# A nanobody against a bacterial DksA/TraR zinc finger protein

The starting design was a 119-residue nanobody (VHH) set against a mostly helical face of a bacterial DksA/TraR C4-type zinc finger domain-containing protein.

Target sequence: MDKKLTKTFIDSQKERLEKDLKKILQQIEDLKKDDPFSDPDHASDNAAVDTDVREQVGHDTIEAQIKDLNRKTNDIKAALGRIEKNKYGHCEKCGKVVPLARLKLIPEAQYCVACEAKLRQ

Starting design: EVQLVESGGGLVQAGGSLRLSCAASGFTVSKAWMYWYRQAPGKQRVVVASIISENALVYSNSVKGRFTISRDNAKNTVYLQMNSLKPEDTAVYYCAREFREDGEFYSHWGQGTQVTVSS

Predicted complex (target, then binder):
């Protein structure tokens, strides 16, 4: 089904993308608050003290989570940009239509199935 | 040519309020991803507020409930209303625009406006 996406569908996807973006950006802020390296006791310590292994592992885990969430925010922002430019629903690599079912599951999808498969090789 | 010009900074007592303005040219703020950052002396520049759309406003936890980002599309201007100011809010505040071209993200920055909060 290569029907053109309706304005109503694109508008609903925009609202969904904006909600997801706000949620993810808030999650990033919450993770920064939980980072052991942001602890006032740790940040204000003038003594030459090695970081606790538990605090280093906690920091590395949070850093990885923030990195993953940032990738998701970039994908969502790119999708919102495609809506603004009237290109939503088209593969960023080849320009072909992204299947409706894929857009319903992954509103921020950048690529058609074929291009996505090639990027994963 | 894109320009972002911040204004409205100054010296204010703790508990006071300031409203920062960011006058934009060369792009439309209503279609842009707009941010306020701040940089305290000796610290890294960090985001304090963002407006991606009217339904996607996000604040750092340190300013949530005290600061409000908004925009006036007729004046092509972004604002940061800062209430209940604390000495810890002392920083240079920067307006920024983020955009995407050819699959990459880029930013334009203003020159900044100083905010100093005294005890």
């Amino acid at each position: 089904m290569d029907k053109k996406l309706t304005k109503t569908f694109i508008d609903s996807q925009k609202e969904r993308l904006e909600k997801d973006l706000k949620k993810i950006l808030q999650q990033i802020e919450d993770l920064k608050k939980d980072d052991p390296f942001s602890d006032p006791d740790h940040a204000s310590d003038n003594a030459a003290v090695d970081t606790d292994v538990r605090e280093q592992v906690g920091h590395d885990t949070i850093e990885a989570q923030i990195k993953d969430l940032n990738r998701k925010t970039n994908d969502i922002k790119a999708a919102l940009g495609r809506i603004e430019k009237n290109k939503y629903g088209h593969c960023e690599k080849c320009g072909k239509v992204v299947p409706l079912a894929r857009l319903k599951l992954i509103p921020e999808a950048q690529y058609c199935v074929a291009c996505e498969a090639k990027l994963r090789q | 040519e894109v320009q972002l010009v911040e204004s409205g900074g100054g010296l204010v007592q703790a508990g006071g309020s300031l409203r920062l303005s960011c006058a934009a040219s060369g792009f439309t703020v209503s279609k842009a991803w707009m941010y306020w950052y701040r940089q305290a002396p000796g610290k890294q520049r960090v985001v304090v507020a963002s407006i991606i759309s009217e339904n996607a406003l996000v604040y750092s936890n340190s300013v949530k409930g005290r600061f409000t980002i908004s925009r006036d599309n007729a004046k092509n201007t972004v604002y940061l209303q800062m209430n209940s100011l604390k000495p810890e809010d002392t920083a240079v505040y920067y307006c920024a625009r983020e955009f995407r071209e050819d699959g990459e993200f880029y930013s334009h920055w203003g020159q900044g406006t100083q905010v100093t909060v005294s005890s």

Numbering runs sequentially along each chain, without an antibody scheme. All structures and outcomes here came from computer prediction, and none was measured in an assay.

The binder's CDR2 lay along target E18, L21, K22 and L25, while its framework residues N61 and K64 hydrogen-bonded farther along that stretch. Binder W33, Y35, E98 and F105 gathered around target K77. Salt bridges also joined binder K31 to target E84 and binder R100 to target E92.

## CDR1 and CDR2 on the helical face

With W33->F, the binder was predicted to bind more strongly. The CDR1 tryptophan had packed on target K77, and phenylalanine kept that contact while reaching L80. Elsewhere, binder E98 and F105 gained packing on target K77 and A78, respectively, and binder N61 exchanged its hydrogen bonds to target Q26 and D30 for one to the E29 backbone. The smaller ring may have let the surfaces settle closer. This mutant became the running best.

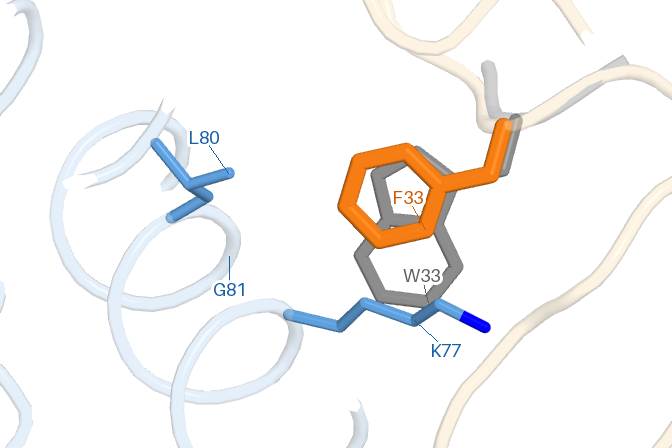
W33->F beside target K77, L80 and G81, with the old side chain gray, the new one orange and target residues blue. These views use one predicted model apiece and draw its polar contacts as dashes; the text goes by what most predictions agree on, which may be fewer bonds.

The computed binding call for A56->L was a gain. Alanine in CDR2 had only grazed target E18 and K22, whereas leucine packed against both and against L21. It probably filled a space lined by L21 and the carbon stems of the charged residues. Binder V58 and E98 lost packing on target K22 and K77, and binder N61 lost its backbone bond to target E29. L56 was carried forward with F33.

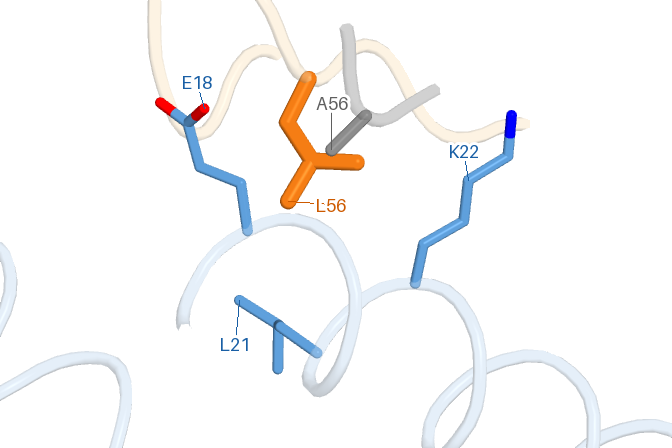
A56->L with target E18, L21 and K22.

When L56->N was introduced, predicted binding weakened sharply. Leucine's packing on target E18, L21 and K22 gave way to a complex with no reliable arrangement, so new contacts could not be read. Asparagine is close to leucine in size, which suggested that its polarity was the problem.

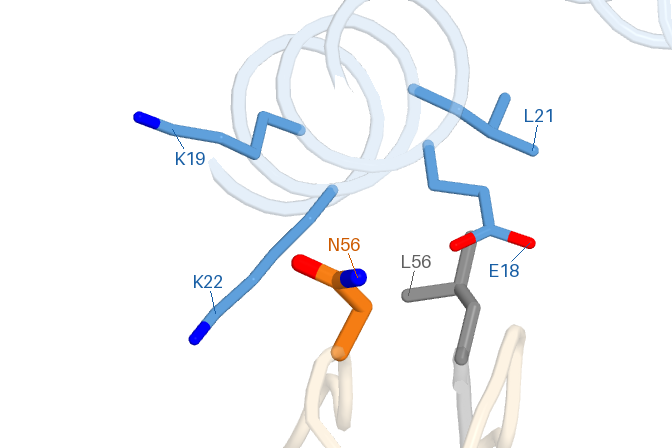
L56->N with target E18, K19, L21 and K22.

## Around target K77 and E18

The E98->Q mutant was expected to bind less tightly than the running best. The CDR3 glutamate had formed a salt bridge with target K77, which glutamine reduced to a hydrogen bond. Since the side chains have nearly the same shape, the negative charge appeared to matter.

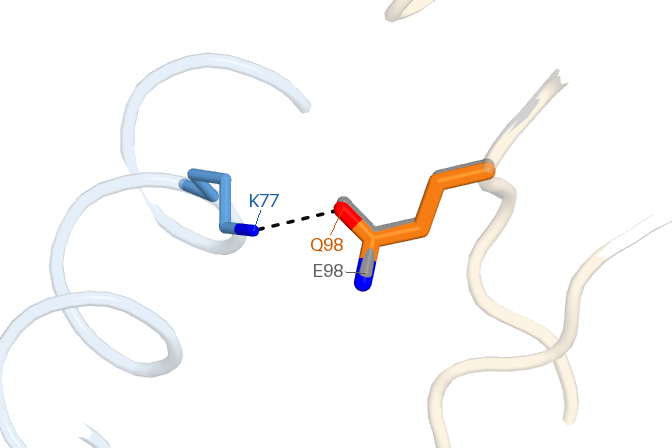
E98->Q beside target K77.

Edited by S53->T, the binder was predicted to hold the target more strongly. Threonine preserved the CDR2 serine's hydrogen bond to target E18 and added packing on K14, E18 and L80. Its extra methyl group seemed to fill a small gap without displacing the hydroxyl. T53 joined F33 and L56 in the running best.

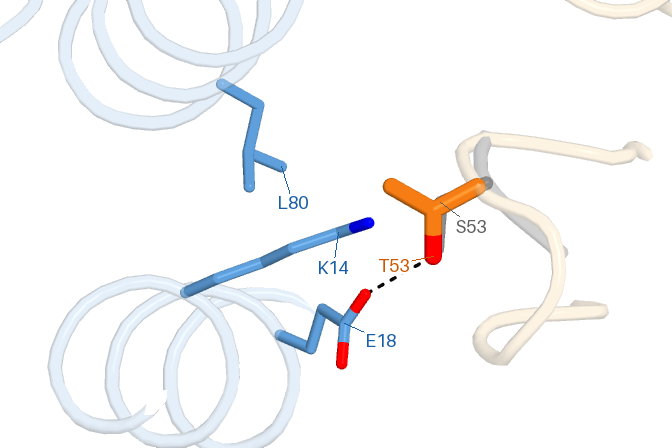
S53->T among target K14, E18 and L80.

For T53->N, the modelled binding call was a loss. Asparagine still hydrogen-bonded to target E18 but gave up threonine's packing, and binder K31 stopped packing on target E84. Binder N55 gained a hydrogen bond and packing with target E18, apparently too little to compensate.

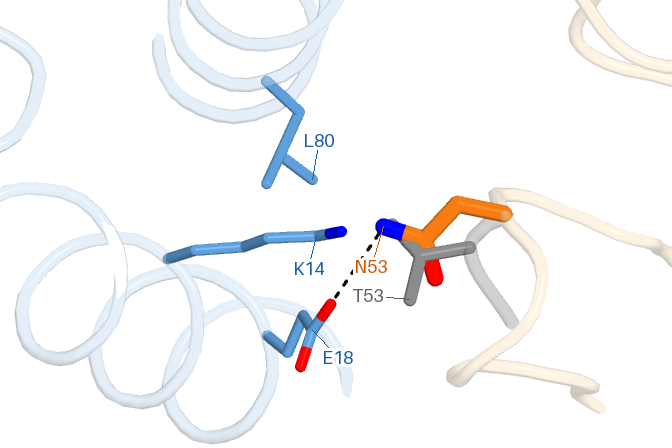
T53->N with target K14, E18 and L80.

## CDR2 along target K14 to E29

With Y59->M introduced, predicted binding stayed about the same. Tyrosine had merely brushed target E29, and methionine found no lasting contact, so little seemed to depend on this side chain. The running best kept Y59.

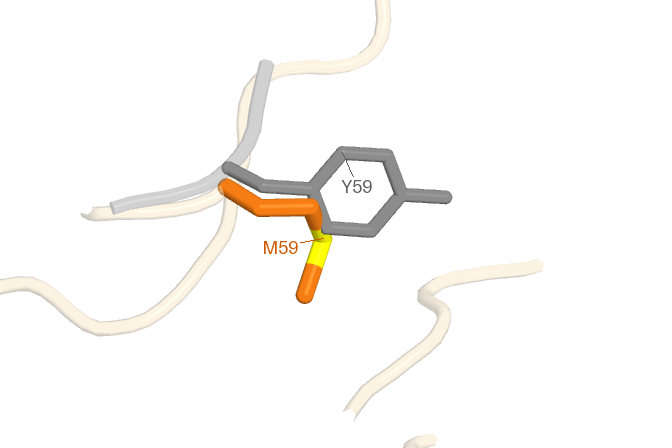
Y59->M, with no target residue near enough to be drawn.

The L56->Y mutant was expected to bind far less tightly than the running best. It could not be placed on the target with confidence. A long, rigid ring with a polar tip plausibly did not fit where leucine had nestled among target E18, L21 and K22.

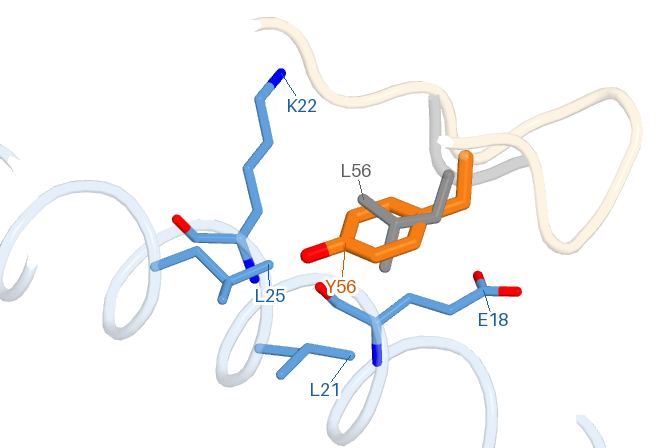
L56->Y laid onto the earlier design's pose, with target E18, L21, K22 and L25.

With T53->H, the binder was predicted to bind much less strongly. Histidine packed only on target K14, losing the E18 hydrogen bond and the packing on E18 and L80. Binder K31 gained a salt bridge to target E84, while binder N61 lost packing on target E29. The ring was probably too bulky for threonine's niche.

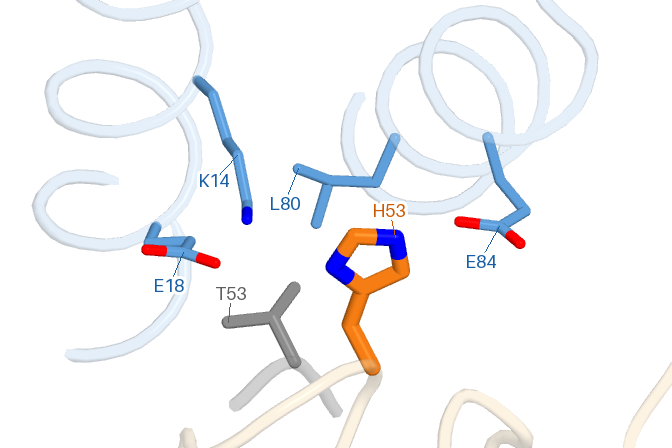
T53->H with target K14, E18, L80 and E84.

## CDR3 and CDR1 near target K77 and A78

The computed call for R100->F was a loss of binding. The CDR3 arginine had packed on target A78 and paired with E92, although it sat near the like-charged R82. Phenylalanine kept the A78 contact and made a backbone hydrogen bond with target K85. Losing the salt bridge seemed to cost more than relief from repulsion returned.

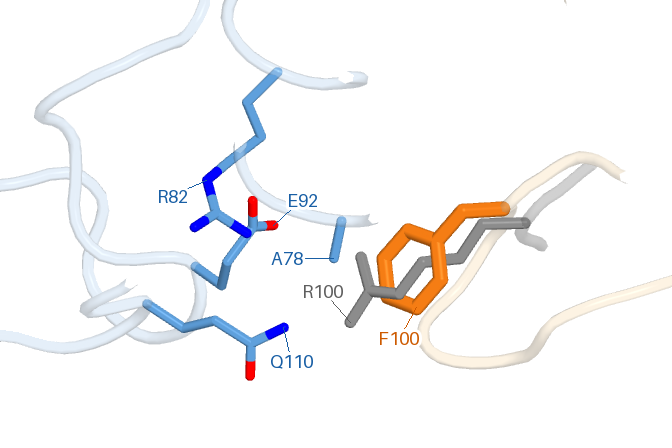
R100->F with target A78, R82, E92 and Q110.

When F33->D was introduced, modelled binding weakened greatly, and no dependable pose emerged. The ring had rested on target K77. Although an acid might seem a natural partner for lysine, this position probably needed a broad nonpolar surface against the lysine's carbon chain.

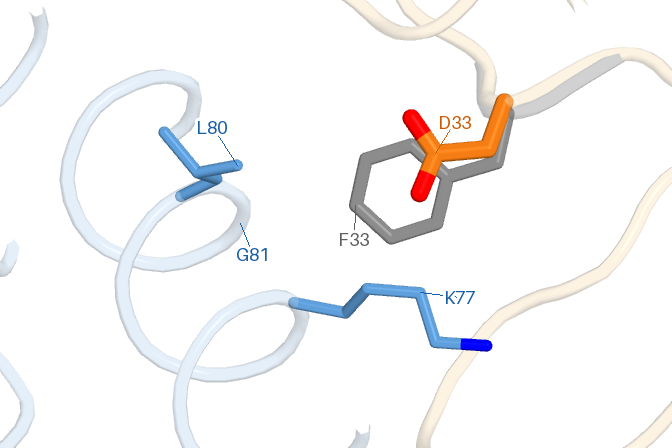
F33->D laid onto the earlier design's pose, with target K77, L80 and G81.

## The patch around target L21

The L56->K mutant was expected to bind much less tightly than the running best. Its placement was too uncertain to show whether lysine could pair with target E18. The substitution presumably put a charge where leucine had covered target L21, close to the positive K22.

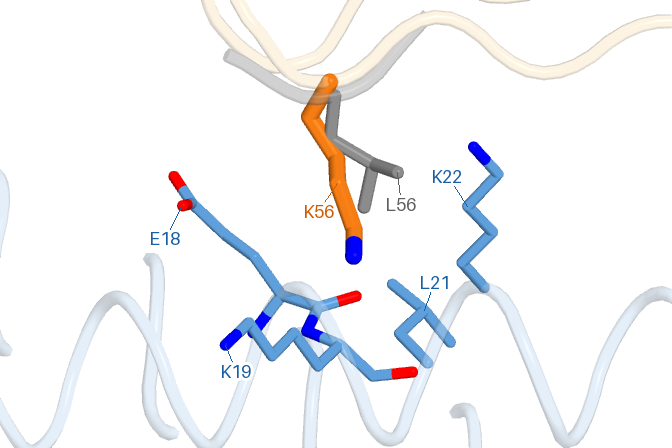
L56->K laid onto the earlier design's pose, with target E18, K19, L21 and K22.

Edited by L56->I, the binder was predicted to bind less strongly. Isoleucine retained packing on target E18 and K22 but missed L21, suggesting that branching nearer the backbone shortened its useful reach. Binder T53 and N61 lost packing on target K14 and E29, respectively, while binder V46 and I52 gained it on target P40 and K77. Binder E54 also came near the like-charged target E18.

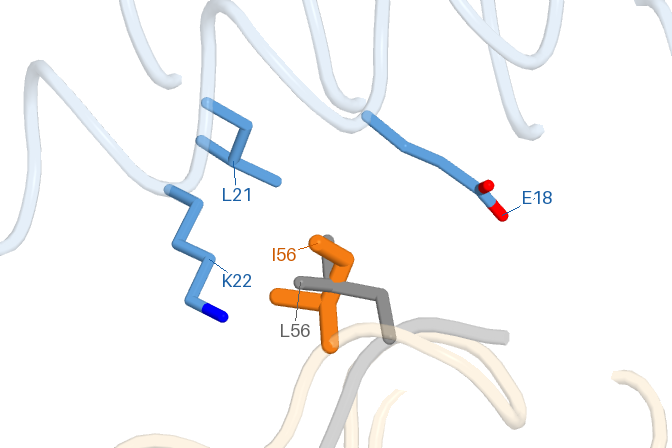
L56->I with target E18, L21 and K22.

## CDR1 beside target K77 and E84

The predicted binding call for Y35->D was a loss. In the running best, tyrosine touched target K77 only lightly, and aspartate made no consistent target contact. The contacts did not explain this result, although the ring may have supported neighboring binder side chains.

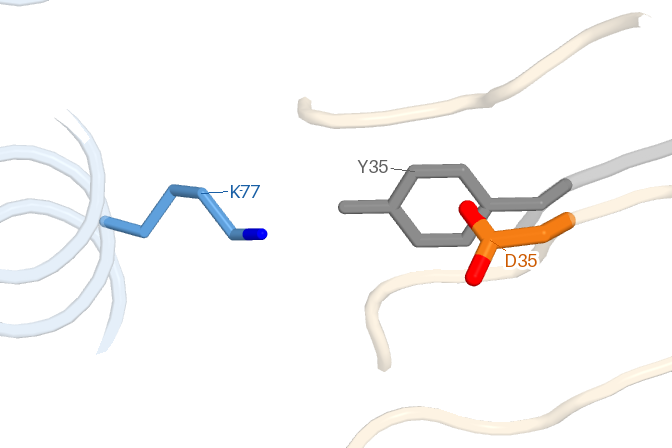
Y35->D beside target K77.

After K31->N was introduced, computed binding remained about the same. Lysine had packed on target E84, which asparagine scarcely reached, so that contact appeared dispensable. The running best retained K31.

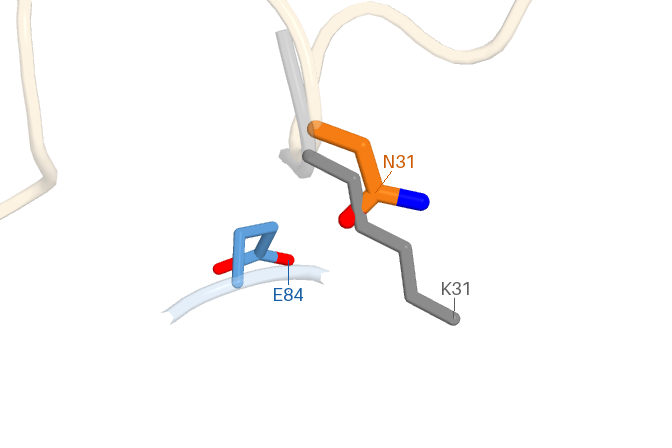
K31->N beside target E84.

## Between target L21 and L80

The I52->V mutant was expected to bind less tightly than the running best. Both side chains packed on target L21 from CDR2, so the contacts showed no clear cause. Valine is a carbon smaller and may have filled the space less completely.

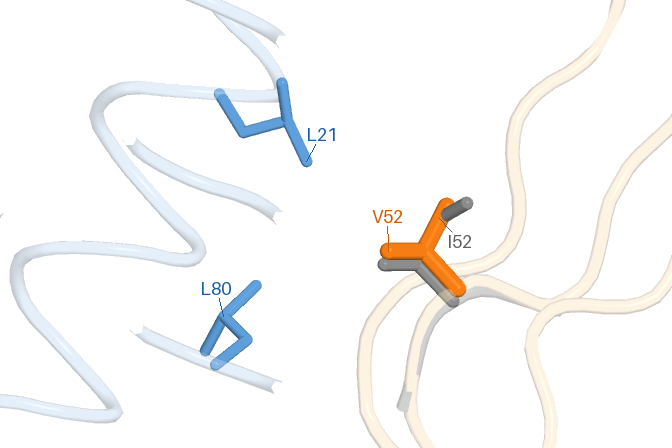
I52->V with target L21 and L80.

With T53->R, the binder was predicted to bind far less strongly, and its position on the target became uncertain. Threonine had fitted against target K14, E18 and L80. Arginine was probably too large for that space, whatever attraction E18 offered.

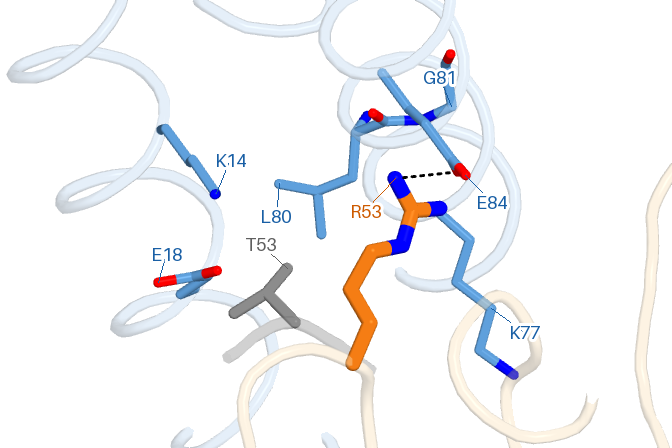
T53->R with target K14, E18, K77, L80, G81 and E84.

The modelled binding call for F33->E was a large loss. The ring that had packed on target K77 was gone, and no trustworthy pose resulted. Glutamate's extra length did not rescue an acid here, supporting the inference that the position favored nonpolar packing.

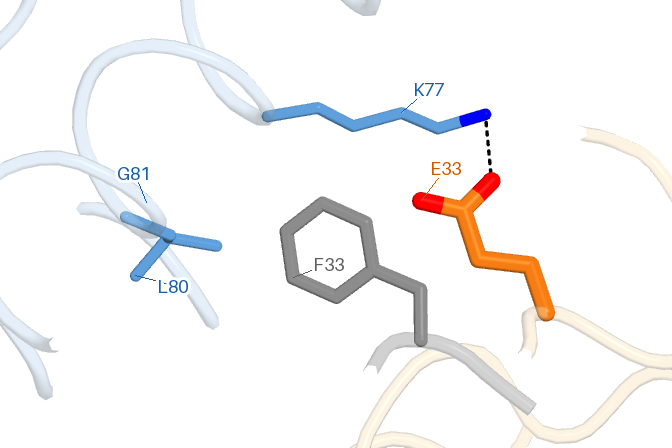
F33->E with target K77, L80 and G81.

## The whole interface

The best design overall carried W33->F, S53->T and A56->L. It ranked far above the start, and its interface was predicted with confidence.

Final design: EVQLVESGGGLVQAGGSLRLSCAASGFTVSKAFMYWYRQAPGKQRVVVASIITENLLVYSNSVKGRFTISRDNAKNTVYLQMNSLKPEDTAVYYCAREFREDGEFYSHWGQGTQVTVSS

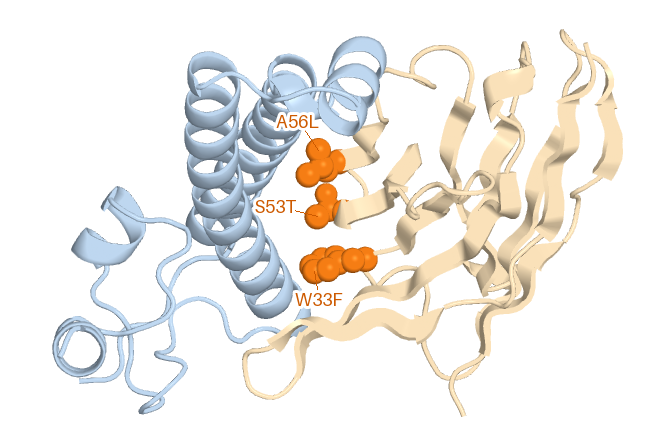
The final complex, with the target pale blue, the binder pale orange and side chains that differ from the start as orange spheres.

Against this target, the predictions favored closely fitted nonpolar packing, even among charged residues. At binder position 33, phenylalanine did best against target K77. Position 53 favored threonine, small enough to pack against target K14 and L80 while hydrogen-bonding to E18. Leucine at 56 and isoleucine at 52 were preferred for covering target L21. Charge was favored where it formed a salt bridge, from binder E98 to target K77 and from binder R100 to target E92. Binder Y35 was worth keeping despite its light contact, whereas positions 31 and 59 each tolerated the substitution tried.

The predictions weighed most heavily against acids at binder position 33, bulky side chains at 53, and polar, charged or large aromatic side chains at 56. An opposite charge nearby on the target was not enough to justify replacing a well-fitted side chain with a charged one.